A nanobody against a bacterial KaiB domain-containing protein

Target sequence: MNEPSSTTGFEAALRDRAQQAYVLRLYVVGLTPASQRAIMRLREICEQHLAGRYQLEVIDIHLQPELAAEADIIATPTLLRLLPEPVVRIVGDLADNHRVLVGLDLRPDE

Starting nanobody: QVQLQESGGGLVQPGGSLRLSCAASGTRVRLSSLGWYRQAPGKERELVASILTDGDTAYAESVEGRFTISRDNVKNTLYLQMNSLKPEDTAMYYCRDPLHGSWGQGTQVTVSS

Backbone model:
């Protein structure tokens, strides 16, 4: 598909993408210091980039193992982006903000 | 394996109400992050409402305050209560779990006098 033919149309398309709602799920194992850092980091990223347009669910797989099984989670931490589609899985250390931003498709288009 | 079947649509006058149902099999609605979507003629499908496994909900701005998403874990069914319906709500309505399903046939809602 062509990007919008005028500057106005192209900018409108970019704004539409930035208005998308996000549904995210973070799988952790217990309330370890590592899990708490991952949760805090992700909330900061979401508030900085997605304020007002995201839902984040944190799942402790020790407490709710069937939720991990339902999504085929095999390692933690894992961040799952359910929306926008397609589904994206970001596995492993979430301390690298760049990995998370790229995986969530949040880089500025500049 | 996972199947979601919509029902409850129909013809209703402006200001009226309908409740849509989405019967699930092959998965439990308790374990799913589910949504209702709609597609009006000539338009793309849009997310209308979502409910997460912990029960947290969200709504499109155009329906907030008028629509309520809910689920019954015993009946394994997702619902959309639609109140104060407007002609602009006319669309085919679908339920969906992004992890597990293709789109079903949907249920038609038509709001007209």

The site comprised target strands bearing R25, Q55, E57, L82 and L83, an acidic helical stretch from E66 to A71, and a loop carrying E85 and V87. In the starting model, the nanobody's CDR1 lay mainly against the helix, CDR2 followed Q55 and E57, and CDR3 reached from the helix to E85. Residues are numbered sequentially along each chain, not by an antibody scheme.

All structures were computer models, and every effect on binding was predicted from them rather than measured. Each design was compared with its parent, the best design up to that point.

Design 1. S33A+A58K was predicted to be very harmful. Binder S33, in CDR1, had hydrogen-bonded to target R25, and A58, in CDR2, had rested against target Q55. Alanine has no hydroxyl to keep that bond, while lysine adds length and charge. No reliable pose emerged, so neither swap could be singled out.

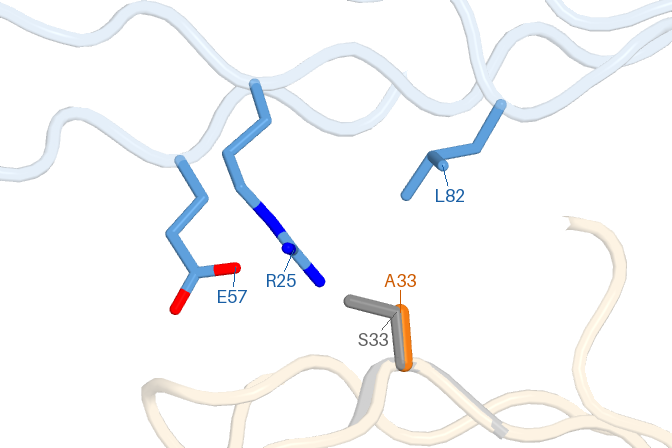
S33A overlaid on the parent's pose, with the old side chain in gray, the new one in orange and target R25, E57 and L82 in blue. Dashes in these pictures mark polar contacts in a single prediction; the discussion ignores those that don't recur across predictions.

Design 2. L52F+D54E, both in CDR2, was predicted to be harmful. Binder L52 had lain across target Q55 and E57, while D54 made a backbone hydrogen bond to E57 despite their like charges. Both side chains grew, and the model could no longer place the nanobody with confidence, leaving the cause open.

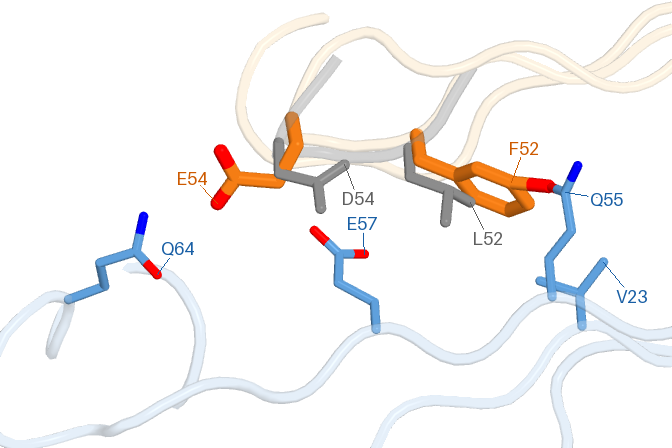
L52F+D54E with target V23, Q55, E57 and Q64.

Design 3. For L52H+L99G, the prediction was strongly harmful. Binder L99, in CDR3, had packed against target A71, L82 and V87. Glycine offers no side chain to that nonpolar patch, and histidine put a polar ring in place of L52. Either could have weakened the packing, but the pose was too uncertain to tell.

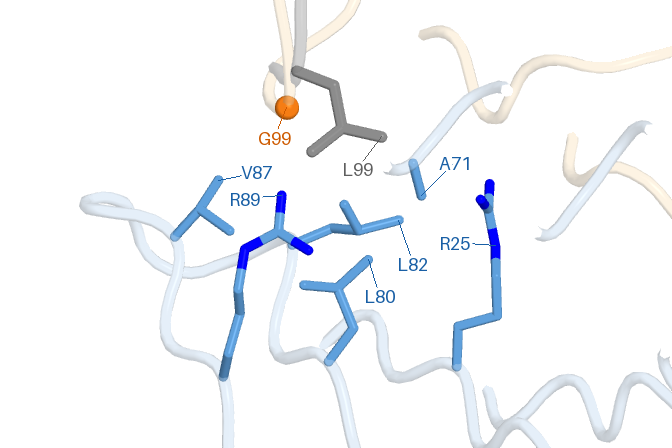
L99G overlaid on the parent's pose, near target A71, L80, L82 and V87.

Design 4. T53S+A58K was predicted to do considerable harm. Binder T53, in CDR2, had hydrogen-bonded to target E57 through both backbone and side chain, and packed against E57 and L67. Serine keeps the hydroxyl but lacks the methyl. With no dependable pose, the contacts could not explain why so small a change fared this badly alongside the lysine.

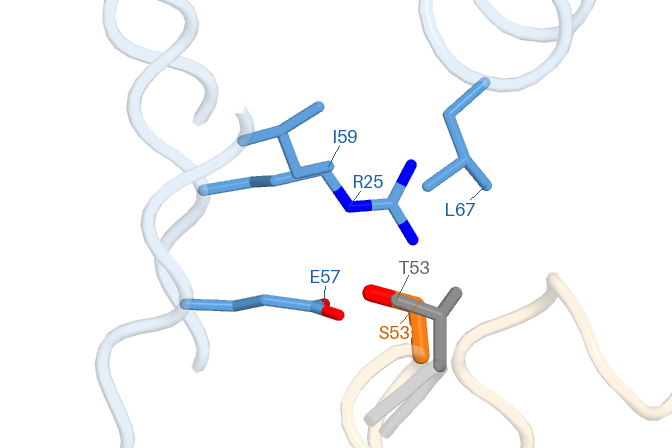
T53S overlaid on the parent's pose, near target R25, E57, I59 and L67.

Design 5. L52I+H100F also came out as very harmful in the prediction. Isoleucine moved the branch point of binder residue 52 toward the backbone, and phenylalanine replaced the CDR3 histidine that had leaned on target E70. A nonpolar ring may be a poorer neighbor for a carboxylate, though no trustworthy pose was available to check this.

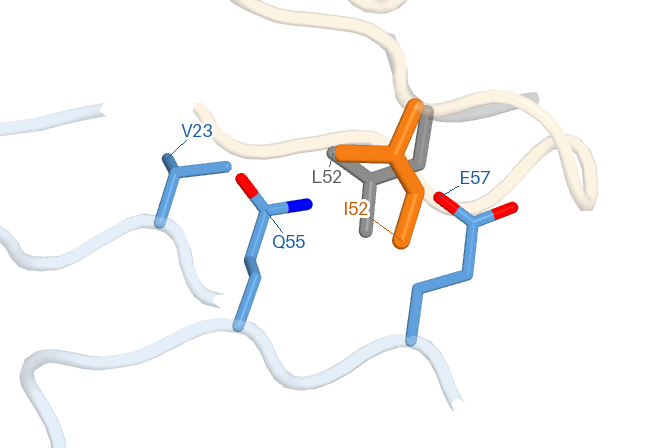
L52I overlaid on the parent's pose, near target V23, Q55 and E57.

Design 6. R28F+R96Y was predicted to be highly harmful, and its docking was unresolved. Binder R28, in CDR1, had made no lasting contact, but R96, in CDR3, had formed a salt bridge with target E85. Tyrosine cannot replace that ion pair, and giving up two positive charges plausibly suited this acidic site poorly.

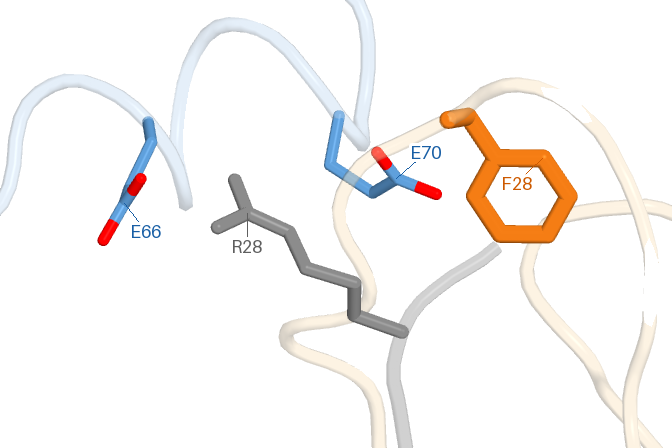
R28F overlaid on the parent's pose, near target E66 and E70.

Design 7. The pair L31T+D56S was predicted to be harmful. Binder L31, in CDR1, had packed against E66 and L67 on the target helix, whereas D56, in CDR2, only grazed target Q55. The shorter, more polar threonine may have covered the helix less well, but the binding position was unclear and the swaps were not separated.

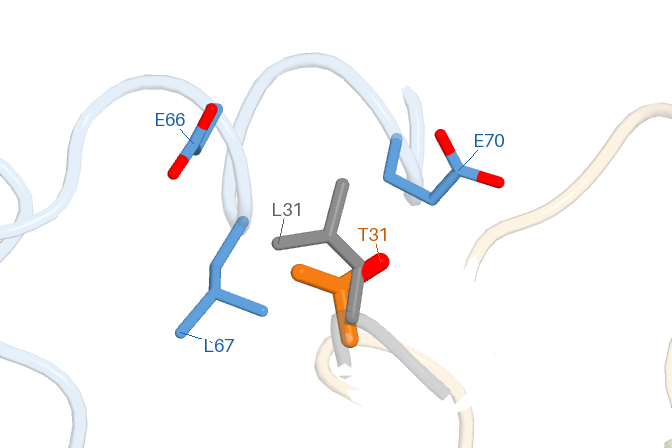
L31T overlaid on the parent's pose, near target E66, L67 and E70.

Design 8. D54Q+L99G was predicted to be very harmful. Glutamine removed the binder's negative charge beside target E57, which might seem useful, but glycine again stripped out the leucine facing target A71, L82 and V87. No convincing pose remained. Two large losses with L99G cast suspicion on it without isolating it.

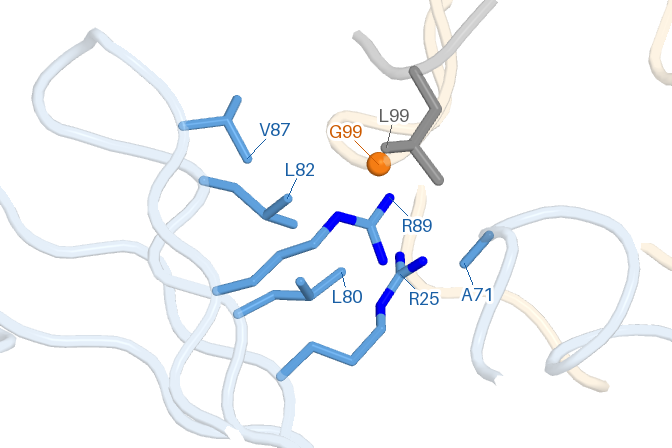
L99G with target A71, L80, L82 and V87.

Design 9. With R28I+T53S, the predicted effect was harmful. The binder lost a CDR1 charge that had no regular partner, along with the threonine methyl near target E57 and L67. Weaker attraction to the acidic helix was one possibility, but the model settled on no firm pose to support it.

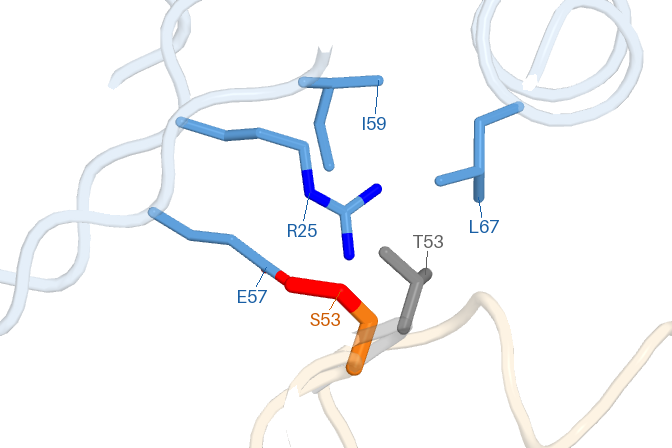
T53S with target R25, E57, I59 and L67.

Design 10. A58K+P98L was predicted to be helpful and became the parent. Where A58 had touched only target Q55, K58 also packed along target R53 and hydrogen-bonded to the backbone of target G52. In CDR3, P98 had contacted only target L83; L98 covered V23, L82 and L83, a natural match for leucine. Binder L31 gained a backbone hydrogen bond to target R25, and L99 picked up target E70. The credit belonged to the pair, although A58K was evidently not harmful in every setting.

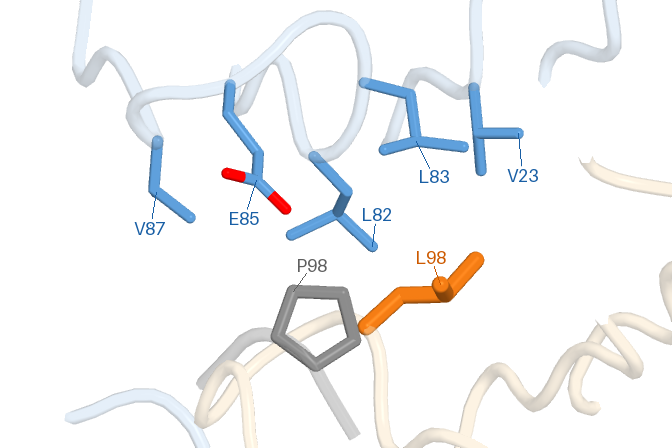
P98L with target V23, L82, L83, E85 and V87.

Design 11. D54E alone was predicted to be helpful, and it was carried forward. In the parent, binder D54 packed against the like-charged target E57. E54 remained close to that charge, but made a backbone hydrogen bond to E57 and a hydrogen bond to target Q64. The extra methylene probably gave the carboxylate more room to find a partner. In hindsight, this pointed to L52F, or the older background, as the trouble in design 2.

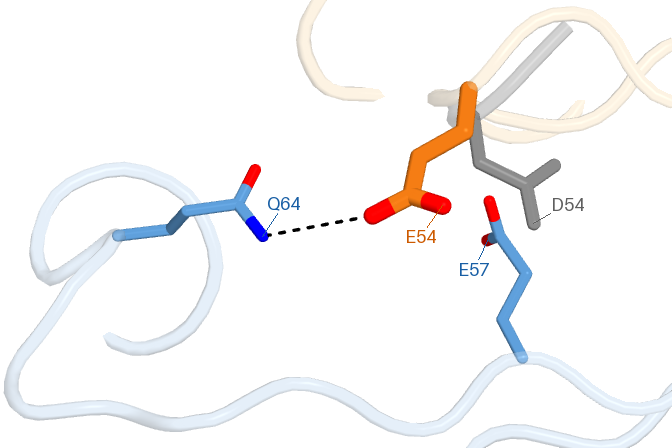
D54E with target E57 and Q64.

Design 12. T53S+K58L was predicted to be severely harmful. Binder S53 kept both hydrogen bonds to target E57 but lost the threonine's packing. L58 touched only target Q55, giving up target R53 and the backbone bond to G52, for which leucine has no side-chain donor. Binder E54 gained packing on target E57, but D56 lost a hydrogen bond to target Q55.

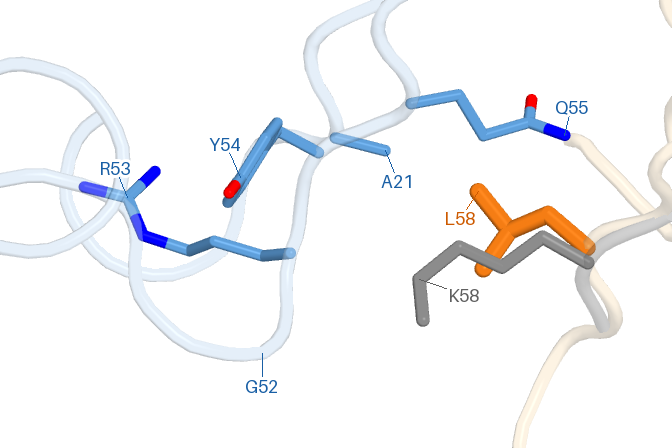
K58L with target A21, G52, R53, Y54 and Q55.

Design 13. The CDR2 pair T57Q+K58H was predicted to be harmful. Binder residue 57 merely brushed target Q55 before and after. H58, like the leucine, contacted Q55 but neither target G52 nor R53, and the bond from binder D56 again disappeared. Together, the two replacements suggested that lysine's reach and terminal amine mattered here.

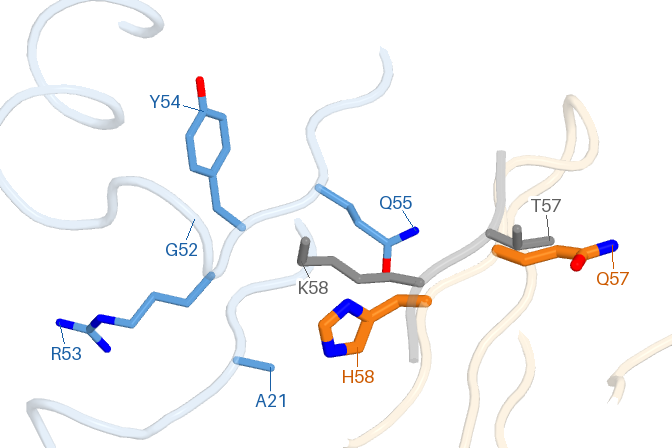
T57Q+K58H with target A21, G52, R53, Y54 and Q55.

Design 14. S32Y+L99W was predicted to be very harmful. Binder S32 had just skimmed target R25, and L99 now sat against target E70 and A71. Two large aromatic rings may have crowded the space between helix and strands, though without a credible pose this remained a guess.

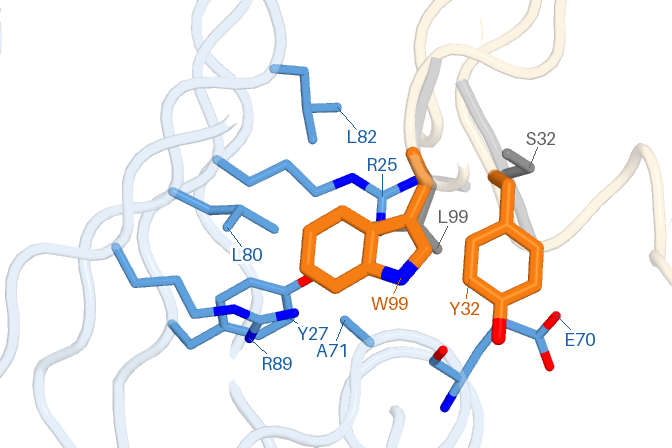
S32Y+L99W overlaid on the parent's pose, near target R25, E70, A71 and L82.

Design 15. Substantial harm was predicted for L52I+L99P, which also left the binding position undetermined. Proline shortens the side chain facing target E70 and A71 and constrains the CDR3 backbone, while isoleucine reshapes the surface offered to target Q55 and E57. Glycine, tryptophan and proline had now each fared poorly at binder position 99, always with a second swap.

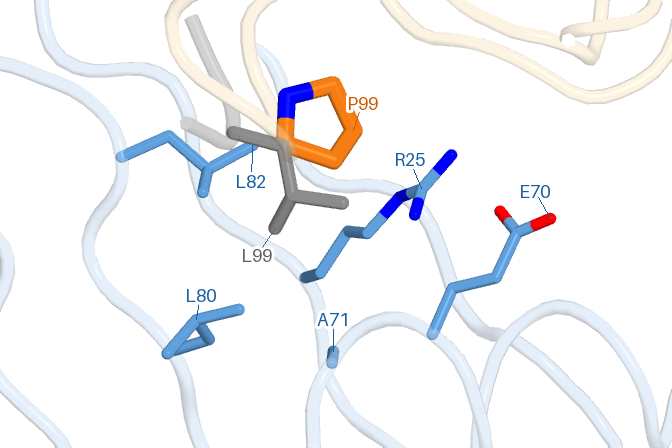
L99P with target R25, E70, A71, L80 and L82.

Design 16. L52I+R96N was predicted to be strongly harmful. Binder I52 still packed on target Q55 and E57, but the short, neutral N96 lost the salt bridge to target E85 and found no stable substitute. Binder D56 also lost its bond to target Q55, and K58 its packing on target R53. The missing ion pair was the most obvious explanation, although isoleucine may have contributed.

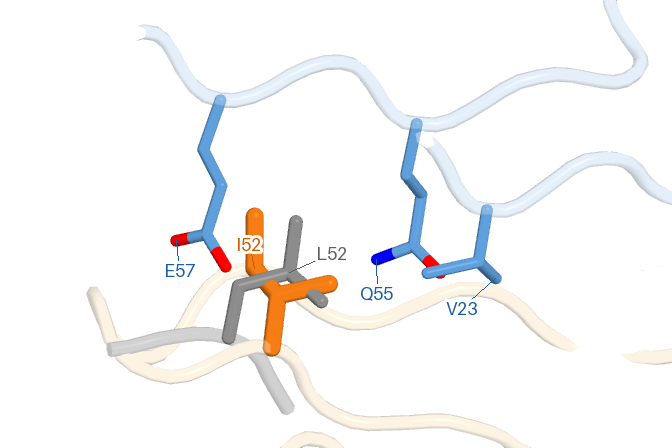
L52I with target V23, Q55 and E57.

Design 17. T53S+R96K was predicted to be helpful, making it the new parent. Binder K96 preserved the salt bridge to target E85, and S53 preserved both hydrogen bonds to target E57. Both lost packing, and binder S33 lost its bond to target R25, while E54 gained packing on E57. These contacts did not explain the gain. They did suggest that charge at 96 mattered more than arginine itself, and that the methyl at 53 was dispensable in this background.

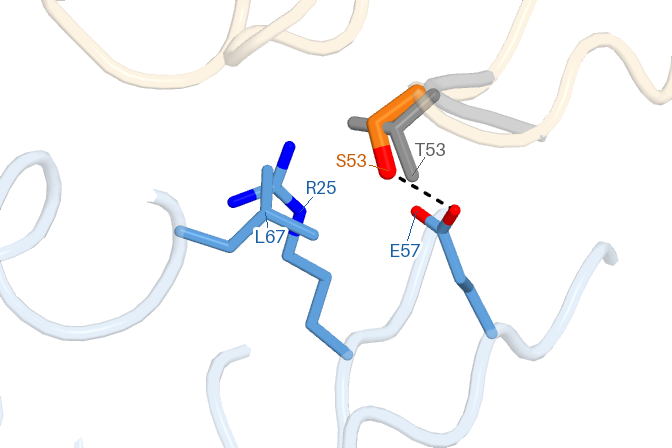
T53S with target R25, E57 and L67.

Design 18. L52F+T57R was predicted to be very harmful, and the nanobody shifted on the target. Binder F52 left target Q55 and E57 for the nonpolar V23, L82 and L83, while R57 lost even the threonine's light touch on Q55. New contacts linked binder Y37, L47 and E54 to target E85, L83 and R25, respectively. However, hydrogen bonds from binder L31, S50 and S53 to target R25, Q55 and E57 were lost. The new contacts apparently could not repay that disruption.

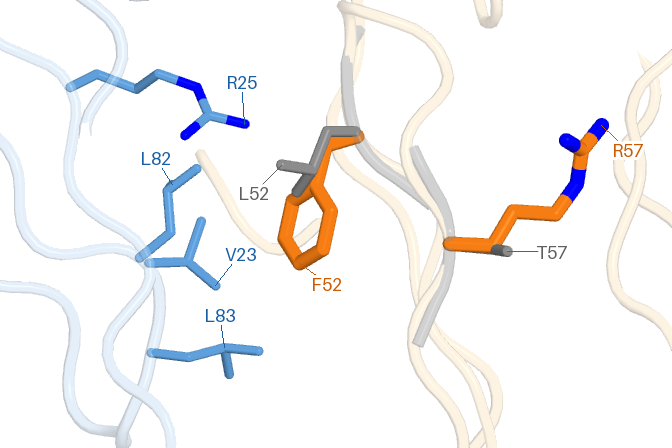
L52F+T57R with the parent overlaid on the new pose, near target V23, R25, L82 and L83.

The best overall was design 17, carrying T53S+D54E+A58K+R96K+P98L. It was predicted to bind far better than the starting nanobody, with a confidently modelled interface.

Final nanobody: QVQLQESGGGLVQPGGSLRLSCAASGTRVRLSSLGWYRQAPGKERELVASILSEGDTKYAESVEGRFTISRDNVKNTLYLQMNSLKPEDTAMYYCKDLLHGSWGQGTQVTVSS

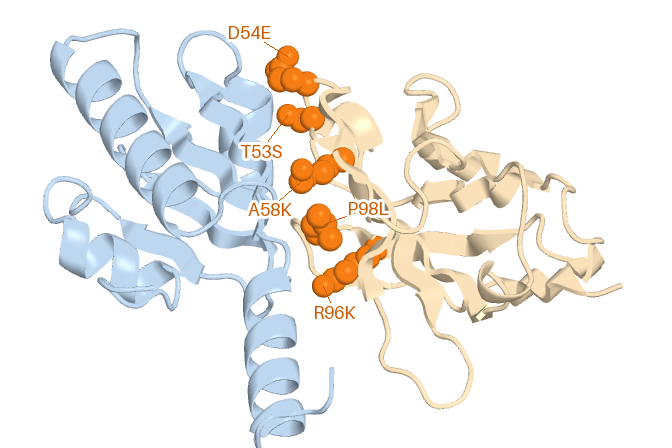
The final complex, with the target in pale blue, the binder in pale orange and side chains that differ from the start as orange spheres.

Along the target strand bearing Q55 and E57, the predictions favored a closely fitted, mostly polar CDR2. Binder S50 and D56 bonded to Q55, a small hydroxyl residue at 53 bonded to E57, and leucine at 52 lay across both. Glutamate was preferred to aspartate at binder position 54, although its bond to target Q64 was absent from the final model. Lysine at 58 extended the interface to the backbone of target G52.

Opposite the target's other acidic residues, the predictions favored positive or hydrogen-bonding partners: lysine or arginine at binder position 96 for E85, R28 and R30 for E66, and T27 and H100 for E70. Leucines supplied the packing, with binder L98 on target V23, L82 and L83, L31 on the helix, and L99 on E70 and A71.

The changes to avoid, by these predictions, were neutralizing binder position 96, shortening K58 and replacing the leucines at 31, 52 or 99. That evidence came from paired swaps and deserves caution: T53S and A58K were predicted to be very harmful together in the starting nanobody, yet both belonged to the best design.